# Side-chain swaps in a nanobody modelled against a DUF86 protein

Target, a DUF86 domain-containing protein from Phenylobacterium: MSSEGRGGRAATTRGALEAALRAGRRALQLVAADGMDSYLVNEERQLAVERLLLRFGEALKAVPEDVLNAVDPAQDWIGPRRFRDLAAHWYTEGLDHRLIWRALRNELPQATNAIERFLQADEPSD

Starting nanobody (VHH): QVQLQESGGGLVQAGGSLRLSCAASGSGFSISRGGWYRQAPGKEREFVATISLSRITSYADSVKGRFTISRDNAKNTVYLQMNSLKPEDTAVYYCAVRVFTPDSPLFGELYWGQGTQVTVSS

Folding the sequences together gives this model.
């Protein structure tokens, strides 16, 4: 640990953002190149995406809201942070993977790119 | 599907005030996050202010203490009160809102206004 108590929270916050980035990037890989029809018939890939989005949202819960605003002030992180609750409401009917696929194709790239840029700009110079 | 109507821009002398409004219209949505951005000629668009549904706000350093973002959820409207205006604040101001719909429950969708000109003369 190279920092004080506040530095400990900063290191914890950086670790949470790195975990979210890793999970988000893996989810993007699972929906890359193949179209929606290929994704919708691949139950194993769908389950992997669900787990990765859960990791993504849980990691973001450890990031203070002022930091998330600095990452991307146009993004509303409450949606991804509440993925567990969204998934719980869909257990009897299943998750709507058409909507998940579209979110991963249309929105998740911006969110992960913003996290990556923030981490690169926040790199320690020590 | 969501349309934004910006208003409140114009010409004002340095030290003056303006209040920008951004009214969102459409059906089947709620604003989760509102924000203001600005673009001066020859420059990239830059962040000015943001406000969450719970009214947590953040501002660019250049406007802190002078600008206040607020929202009226009943009217689906986001406001920017701009006080102590400087010539450097001259720009086209764009509102941006993020909206959750039944078709976009995870990340929502980001909508941009057409922009309103703010000119601050010295």
């Amino acid at each position: 640990m190279s920092s004080e108590g506040r530095g400990g929270r900063a290191a914890t916050t950086r670790g949470a953002l790195e975990a979210a980035l890793r999970a988000g990037r893996r989810a993007l890989q699972l929906v890359a190149a193949d179209g929606m029809d290929s994704y919708l018939v691949n139950e194993e890939r769908q389950l992997a995406v669900e787990r990765l989005l859960l990791r993504f949202g849980e990691a973001l819960k450890a990031v203070p809201e002022d930091v998330l605003n600095a990452v991307d002030p146009a993004q509303d992180w409450i949606g991804p942070r509440r993925f567990r609750d969204l998934a719980a409401h869909w257990y009897t009917e299943g998750l709507d993977h058409r909507l998940i696929w579209r979110a991963l194709r249309n929105e998740l790239p911006q969110a992960t790119n913003a996290i990556e840029r923030f981490l690169q700009a926040d790199e320690p110079s020590d | 599907q969501v349309q934004l109507q910006e208003s409140g821009g114009g010409l004002v002398q340095a030290g003056g005030s303006l209040r920008l409004s951004c009214a969102a219209s459409g059906s089947g949505f709620s604003i989760s996050r509102g924000g203001w951005y600005r673009q001066a000629p020859g420059k990239e668009r830059e962040f000015v202010a943001t406000i969450s549904l719970s009214r947590i706000t953040s501002y660019a350093d250049s406007v802190k203490g002078r600008f206040t973002i607020s929202r009226d959820n009943a009217k689906n409207t986001v406001y920017l009160q701009m006080n102590s205006l400087k010539p450097e604040d001259t720009a086209v101001y764009y509102c941006a809102v993020r909206v959750f719909t039944p078709d976009s429950p995870l990340f929502g969708e980001l909508y941009w206004g057409q922009g309103t000109q703010v000119t601050v003369s010295s």

The site comprised the target's Asp72–Asp76 loop and neighbouring helices bearing Glu65, Asn69, Ile78, Phe83, Leu99 and Glu107. Residues are numbered sequentially along each chain, without an antibody numbering scheme. All structures, and every judgement of whether binding rose, fell or held, were computed rather than measured. Each mutant was made from, and compared with, the current lead, initially the starting nanobody.

## R98L/E109A

In CDR3, binder Arg98 formed a salt bridge with target Glu107, hydrogen-bonded to the Ala74 backbone and lay against Gln75 and Asp76. Binder Glu109 only grazed Glu107. The pair was predicted to be strongly affinity-reducing and was dropped. No reliable pose emerged. Losing arginine's charge and hydrogen bond was the likelier cause, although neither swap was tested alone.

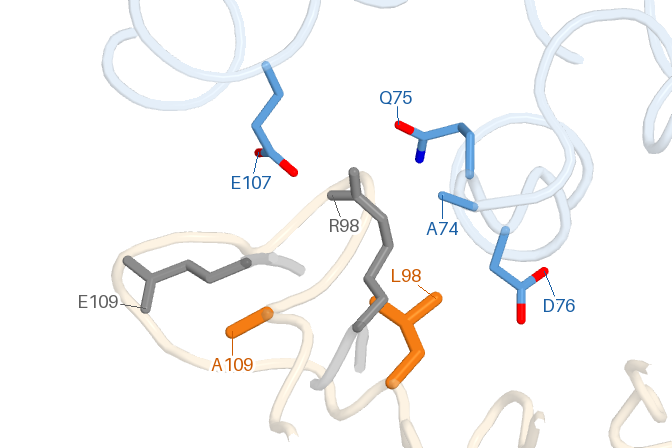
R98L/E109A near target Ala74, Gln75, Asp76 and Glu107, with old side chains gray, new ones orange and target residues blue. Only one of the repeated predictions is pictured each time, with dashes for its possible hydrogen bonds; the text counts only contacts that most of the models share.

## S58T/G108A

Binder Ser58, in CDR2, hydrogen-bonded to target Asn69, while CDR3's Gly108 scarcely reached target Glu107. The variant showed improved predicted binding and became the current lead. Thr58 kept the hydrogen bond and added contact with target Pro73, and Ala108 settled against target Asp76, bonding to it through the backbone. Either added methyl group may have tightened the fit.

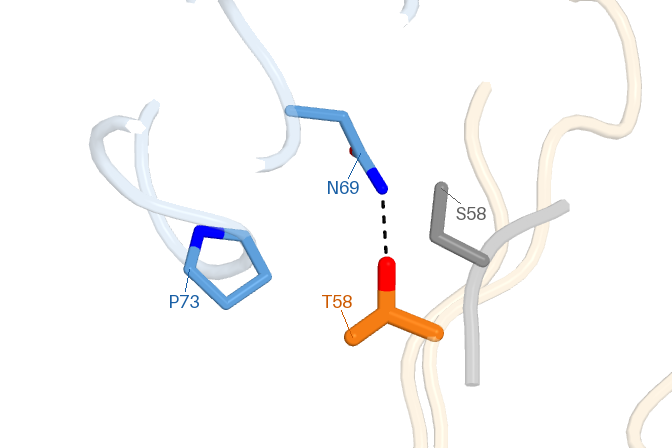
S58T beside target Asn69 and Pro73.

## L106F/L110V

In CDR3, binder Leu106 touched target Phe83 and Ala103, whereas Leu110 had no stable partner. The sequence containing both swaps was predicted to bind more tightly and became the current lead. Phe106 met target Phe83, Leu86, Leu95, Leu99 and Ile100, suggesting that a ring covered this hydrophobic patch better. Val110 only brushed target Glu107, but binder Glu109 gained a hydrogen bond to target Asn106, so the credit remained shared.

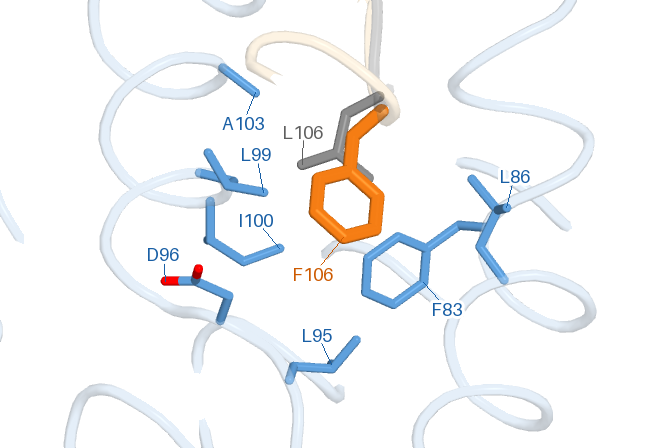
L106F among target Phe83, Leu86, Leu95, Leu99 and Ile100.

## V99A

Binder Val99, in CDR3, made no lasting contact with the target. The swap was predicted to be affinity-enhancing and was carried forward. Ala99 had no steady partner either, so the contacts did not explain the gain.

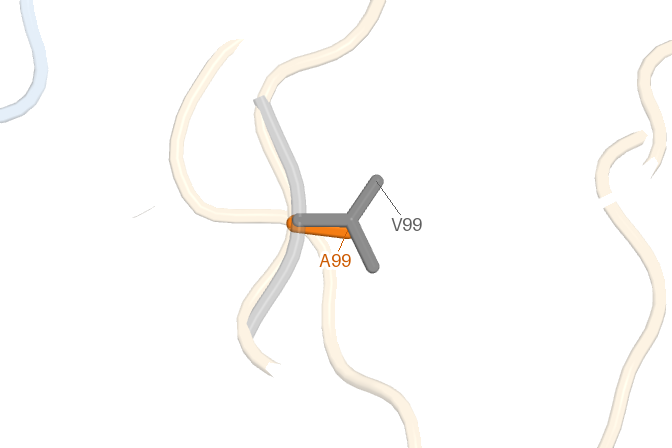
V99A, with no target residue close enough to draw.

## S32I/R33M

In CDR1, binder Ser32 hydrogen-bonded to target Asp76. Binder Arg33 bonded to target Asn69 and the Pro73 and Gln75 backbones, and rested on Pro73 and Ala74. The variant showed greatly reduced predicted binding and was discarded. Ile32 touched target Asp76 and Ile78, and Met33 stayed against Pro73 and Ala74, but their hydrogen bonds were gone. Nonpolar contact apparently could not replace them.

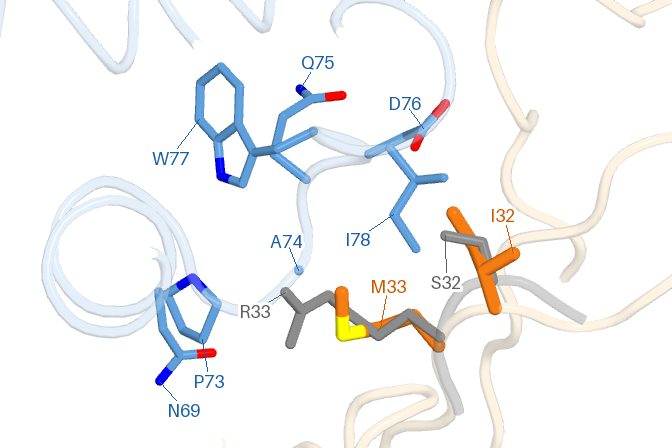
S32I/R33M beside target Asn69, Pro73, Ala74, Gln75, Asp76 and Ile78.

## D103H/F106D

Binder Asp103, in CDR3, skimmed target Leu99 and Arg102, while binder Phe106 occupied the hydrophobic patch. This sequence was expected to bind far more loosely and was rejected. Its placement was uncertain. The cost of burying a carboxylate among nonpolar side chains was a plausible cause, though His103 may have contributed.

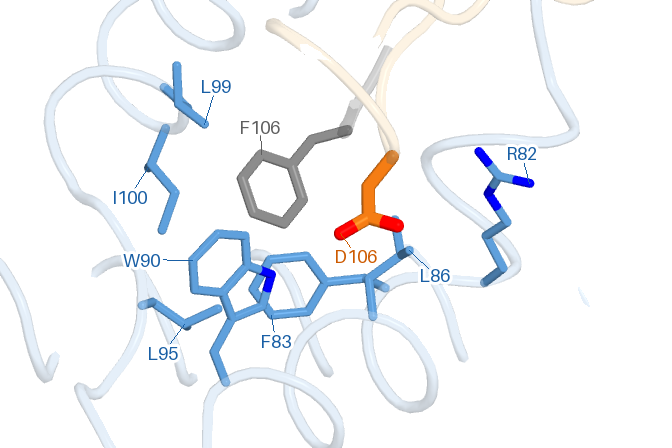
F106D, overlaid on the earlier pose, near target Phe83, Leu86, Leu95, Leu99 and Ile100.

## I56R/S104N

Binder Ile56, in CDR2, lay against target Glu65 and Asn69, and CDR3's Ser104 grazed target Arg102. The pair was computed to be strongly affinity-reducing and was not kept. Arg56 formed a salt bridge with Glu65 but left Asn69, which also lost its hydrogen bond to binder Thr58. Asn104 made only glancing contacts. The new charge pair may not have repaid the disruption around Asn69.

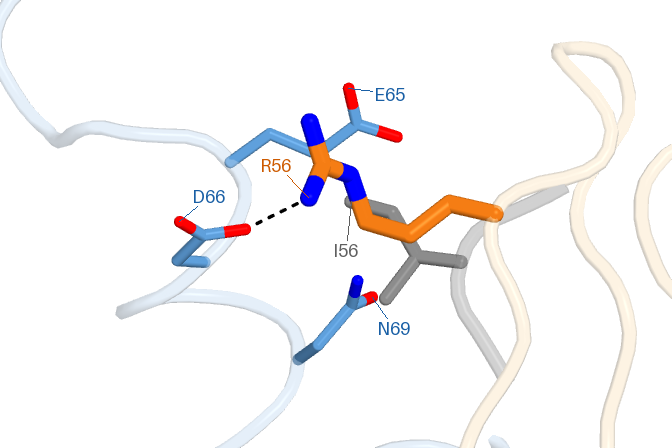
I56R beside target Glu65, Asp66 and Asn69.

## F107K

Binder Phe107, in CDR3, nestled among target Pro80, Ala103, Glu107, Leu108 and Ala111. The variant showed sharply reduced predicted binding and was dropped. No dependable pose was found. Despite the nearby glutamate, this mostly nonpolar recess appeared to suit an uncharged ring much better than a flexible, charged chain.

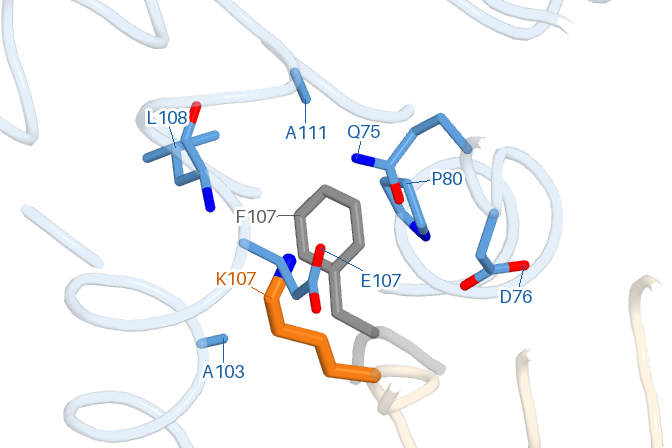
F107K, overlaid on the earlier pose, near target Pro80, Ala103, Glu107, Leu108 and Ala111.

## T50L

Binder Thr50, in CDR2, sat against target Pro73 and hydrogen-bonded to its backbone. The sequence containing T50L was predicted to bind much more loosely and was set aside. The complex could not be modelled with confidence. Leucine lacks the hydroxyl and is larger, so a lost bond, crowding or both may have been responsible.

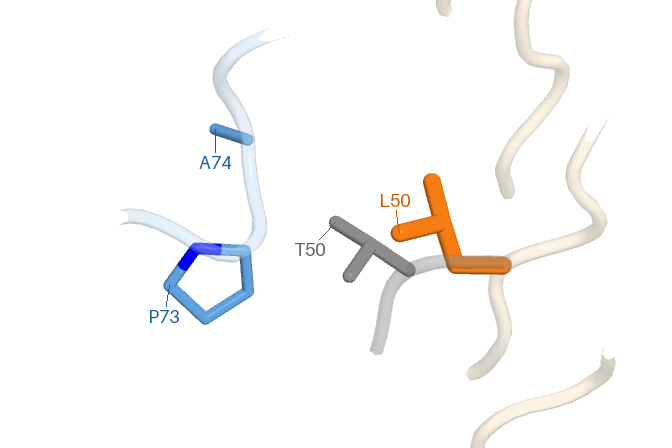
T50L beside target Pro73 and Ala74.

## S54K/I56T

In CDR2, binder Ser54 hydrogen-bonded to target Glu65, and binder Ile56 contacted Glu65 and Asn69. The pair was predicted to be affinity-reducing and was not adopted. Lys54 touched Glu65 without a hydrogen bond or salt bridge, while the smaller Thr56 hardly reached Asn69. Either loss could have loosened this edge of the interface.

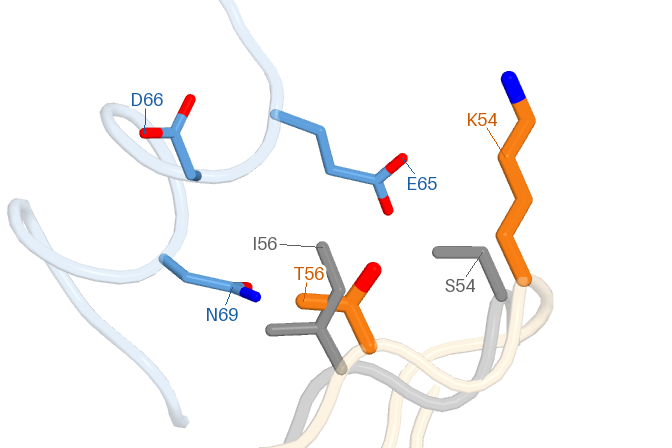
S54K/I56T near target Glu65, Asp66 and Asn69.

## D103P

Binder Asp103 had only marginal contact with target Leu99 and Arg102. The variant showed essentially unchanged predicted binding, and the current lead was retained. Pro103 leaned on Leu99, while binder Pro105 left it. Binder Phe106 traded target Leu86 and Leu95 for target Leu53 and Phe56. The loop seemed to exchange comparable hydrophobic contacts.

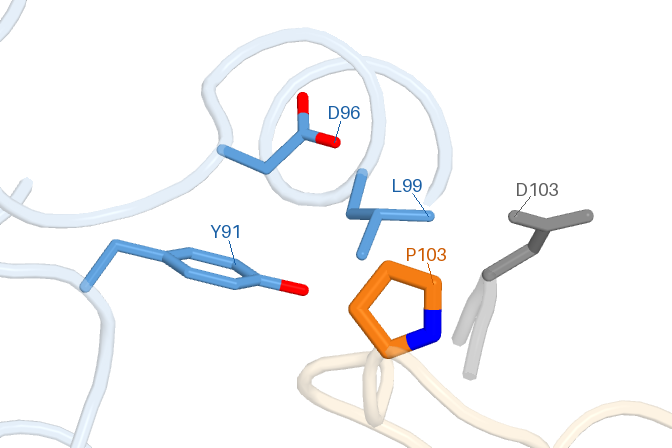
D103P near target Tyr91, Asp96 and Leu99, with the old binder overlaid on the new pose.

## D103R/F106L

Binder Asp103 lay at the fringe of target Leu99 and Arg102, and binder Phe106 spanned the hydrophobic patch. This sequence was modelled as binding more loosely and was rejected. Leu106 touched target Phe83, Ile100 and Ala103 but missed Leu86, Leu95 and Leu99. Arg103 grazed Leu99, and binder Glu109 lost its salt bridge to Arg102. Poorer filling of the patch, the added positive charge or both may have mattered.

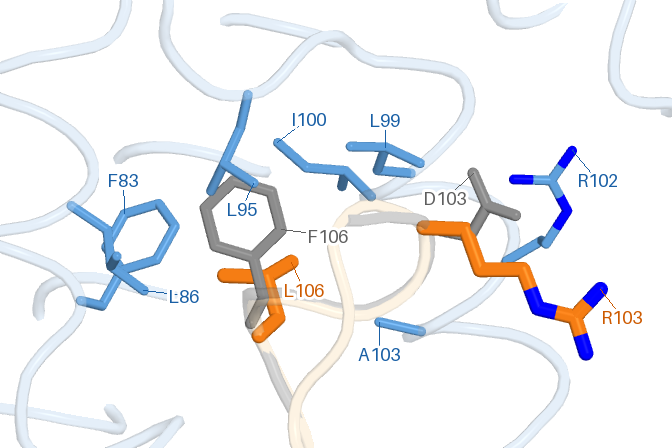
D103R/F106L near target Phe83, Leu86, Leu95, Leu99, Ile100 and Arg102.

## T50Y/S52V

Binder Thr50 bonded to the target's Pro73 backbone, while its CDR2 neighbour Ser52 just reached target Glu65. The pair was predicted to be strongly affinity-reducing and was discarded. It yielded no trustworthy pose. Tyrosine's hydroxyl sits at the far end of a bulky ring and probably could not stand in for threonine's, though Val52's share was unresolved.

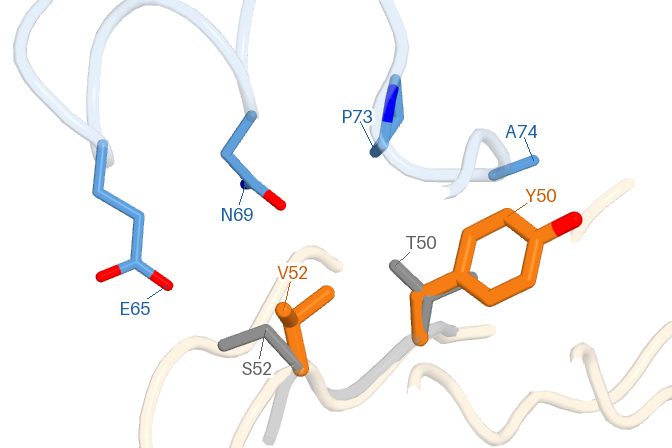
T50Y/S52V, overlaid on the earlier pose, near target Glu65, Asn69, Pro73 and Ala74.

## S54Y/F106H

Binder Ser54 hydrogen-bonded to target Glu65, and binder Phe106 lay among target Phe83 and its aliphatic neighbours. The variant showed much weaker predicted binding and was dropped. Its pose was unreliable. Histidine may have been too polar for the patch despite its ring, or tyrosine too large to preserve the Glu65 bond.

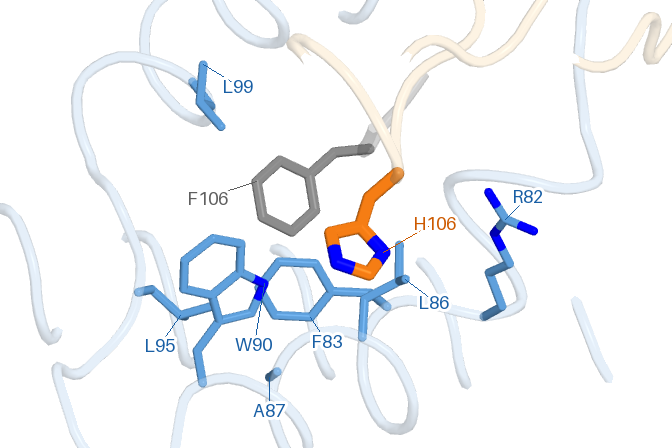
F106H, overlaid on the earlier pose, near target Phe83, Leu86, Trp90, Leu95 and Leu99.

## T50I/I56N

Binder Thr50 engaged target Pro73, and binder Ile56 rested across target Glu65 and Asn69. The sequence containing these swaps was expected to bind far more loosely and was not kept. Ile50 touched Pro73 and Ala74 without the backbone bond. Asn56 merely brushed Asn69, whose hydrogen bond to binder Thr58 disappeared. Threonine's branched shape seemed insufficient without its hydroxyl, although the second swap confounded that reading.

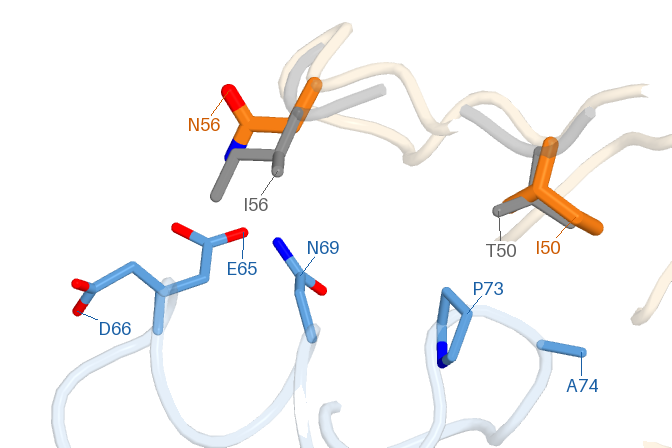
T50I/I56N near target Glu65, Asn69, Pro73 and Ala74.

## R33L/F107Y

Binder Arg33 hydrogen-bonded to target Asn69, Pro73 and Gln75, while binder Phe107 filled the recess beside target Pro80. The pair was computed to be affinity-reducing and was rejected. Leu33 retained only Ala74 contact, and binder Ser32 detached from target Asp76. Tyr107 kept target Pro80, Ala103 and Glu107 but lost Leu108 and Ala111. A weakened polar network and a poorer fit in the recess were both plausible causes.

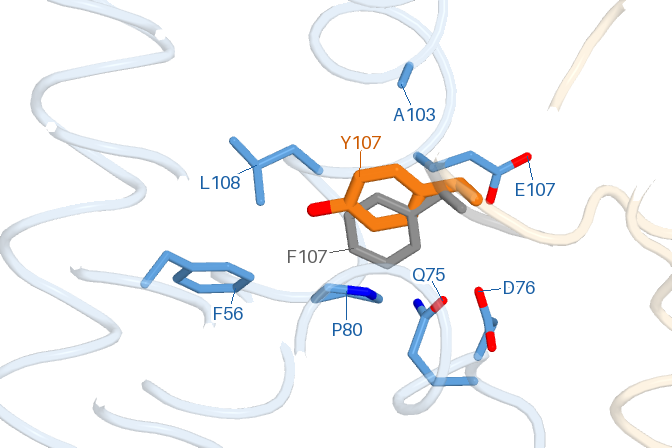
F107Y near target Pro80, Ala103, Glu107 and Leu108.

## S54P/F100W

Binder Ser54 bonded to target Glu65, and CDR3's Phe100 covered target Asp76, Ile78, Gly79 and Arg82. The variant showed greatly reduced predicted binding and was set aside. Trp100 gained a hydrogen bond to Asp76 but left Arg82. Pro54 lost the Glu65 bond, and binder Ile56 slipped off target Asn69. Proline may have distorted CDR2, so tryptophan's own effect remained unknown.

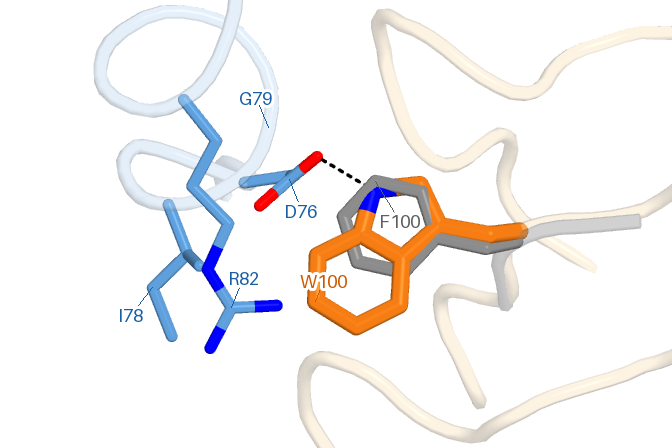
F100W near target Asp76, Ile78, Gly79 and Arg82.

## The design carrying S58T/V99A/L106F/G108A/L110V

The best design was the lead established by V99A. It had a confidently modelled interface and was predicted to bind far better than the starting nanobody.

Final sequence: QVQLQESGGGLVQAGGSLRLSCAASGSGFSISRGGWYRQAPGKEREFVATISLSRITTYADSVKGRFTISRDNAKNTVYLQMNSLKPEDTAVYYCAVRAFTPDSPFFAEVYWGQGTQVTVSS

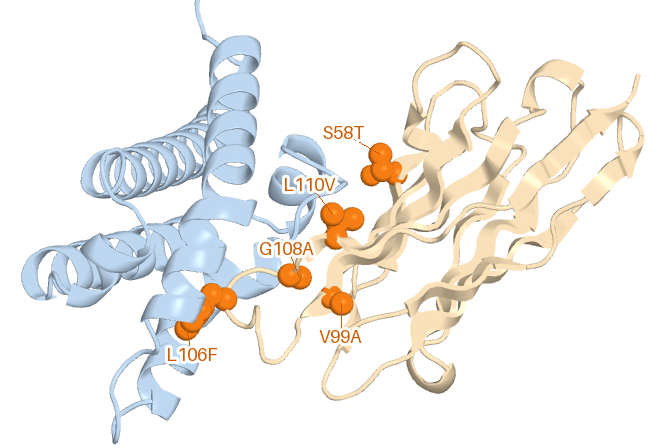
The final complex, with the target pale blue, the binder pale orange and side chains differing from the start as orange spheres.

## What the predictions favored

The predictions favored hydrophobic rings in CDR3: binder Phe106 on the patch around target Phe83, and binder Phe107 in the recess between target Pro80 and Leu108. Binder Phe100 also covered target Ile78 and Gly79, though its importance was not isolated.

Along the target's Asn69–Asp76 stretch, they favored hydrogen-bonding side chains: arginines at binder positions 33 and 98, the latter also pairing with target Glu107, and small hydroxyl residues at 32, 50 and 58. Binder Ser54 and Ile56 suited the Glu65 edge. Alanine was preferred at binder 99, for unexplained reasons, and accompanied a gain at 108, while position 103 tolerated proline.

The changes to avoid were charged or more polar residues at binder 106 and 107, nonpolar replacements for the arginines, and larger residues at 50. Only F107K and T50L established such predicted penalties in isolation; the rest came from paired swaps. A new salt bridge or hydrogen bond did not rescue mutants that lost existing contacts.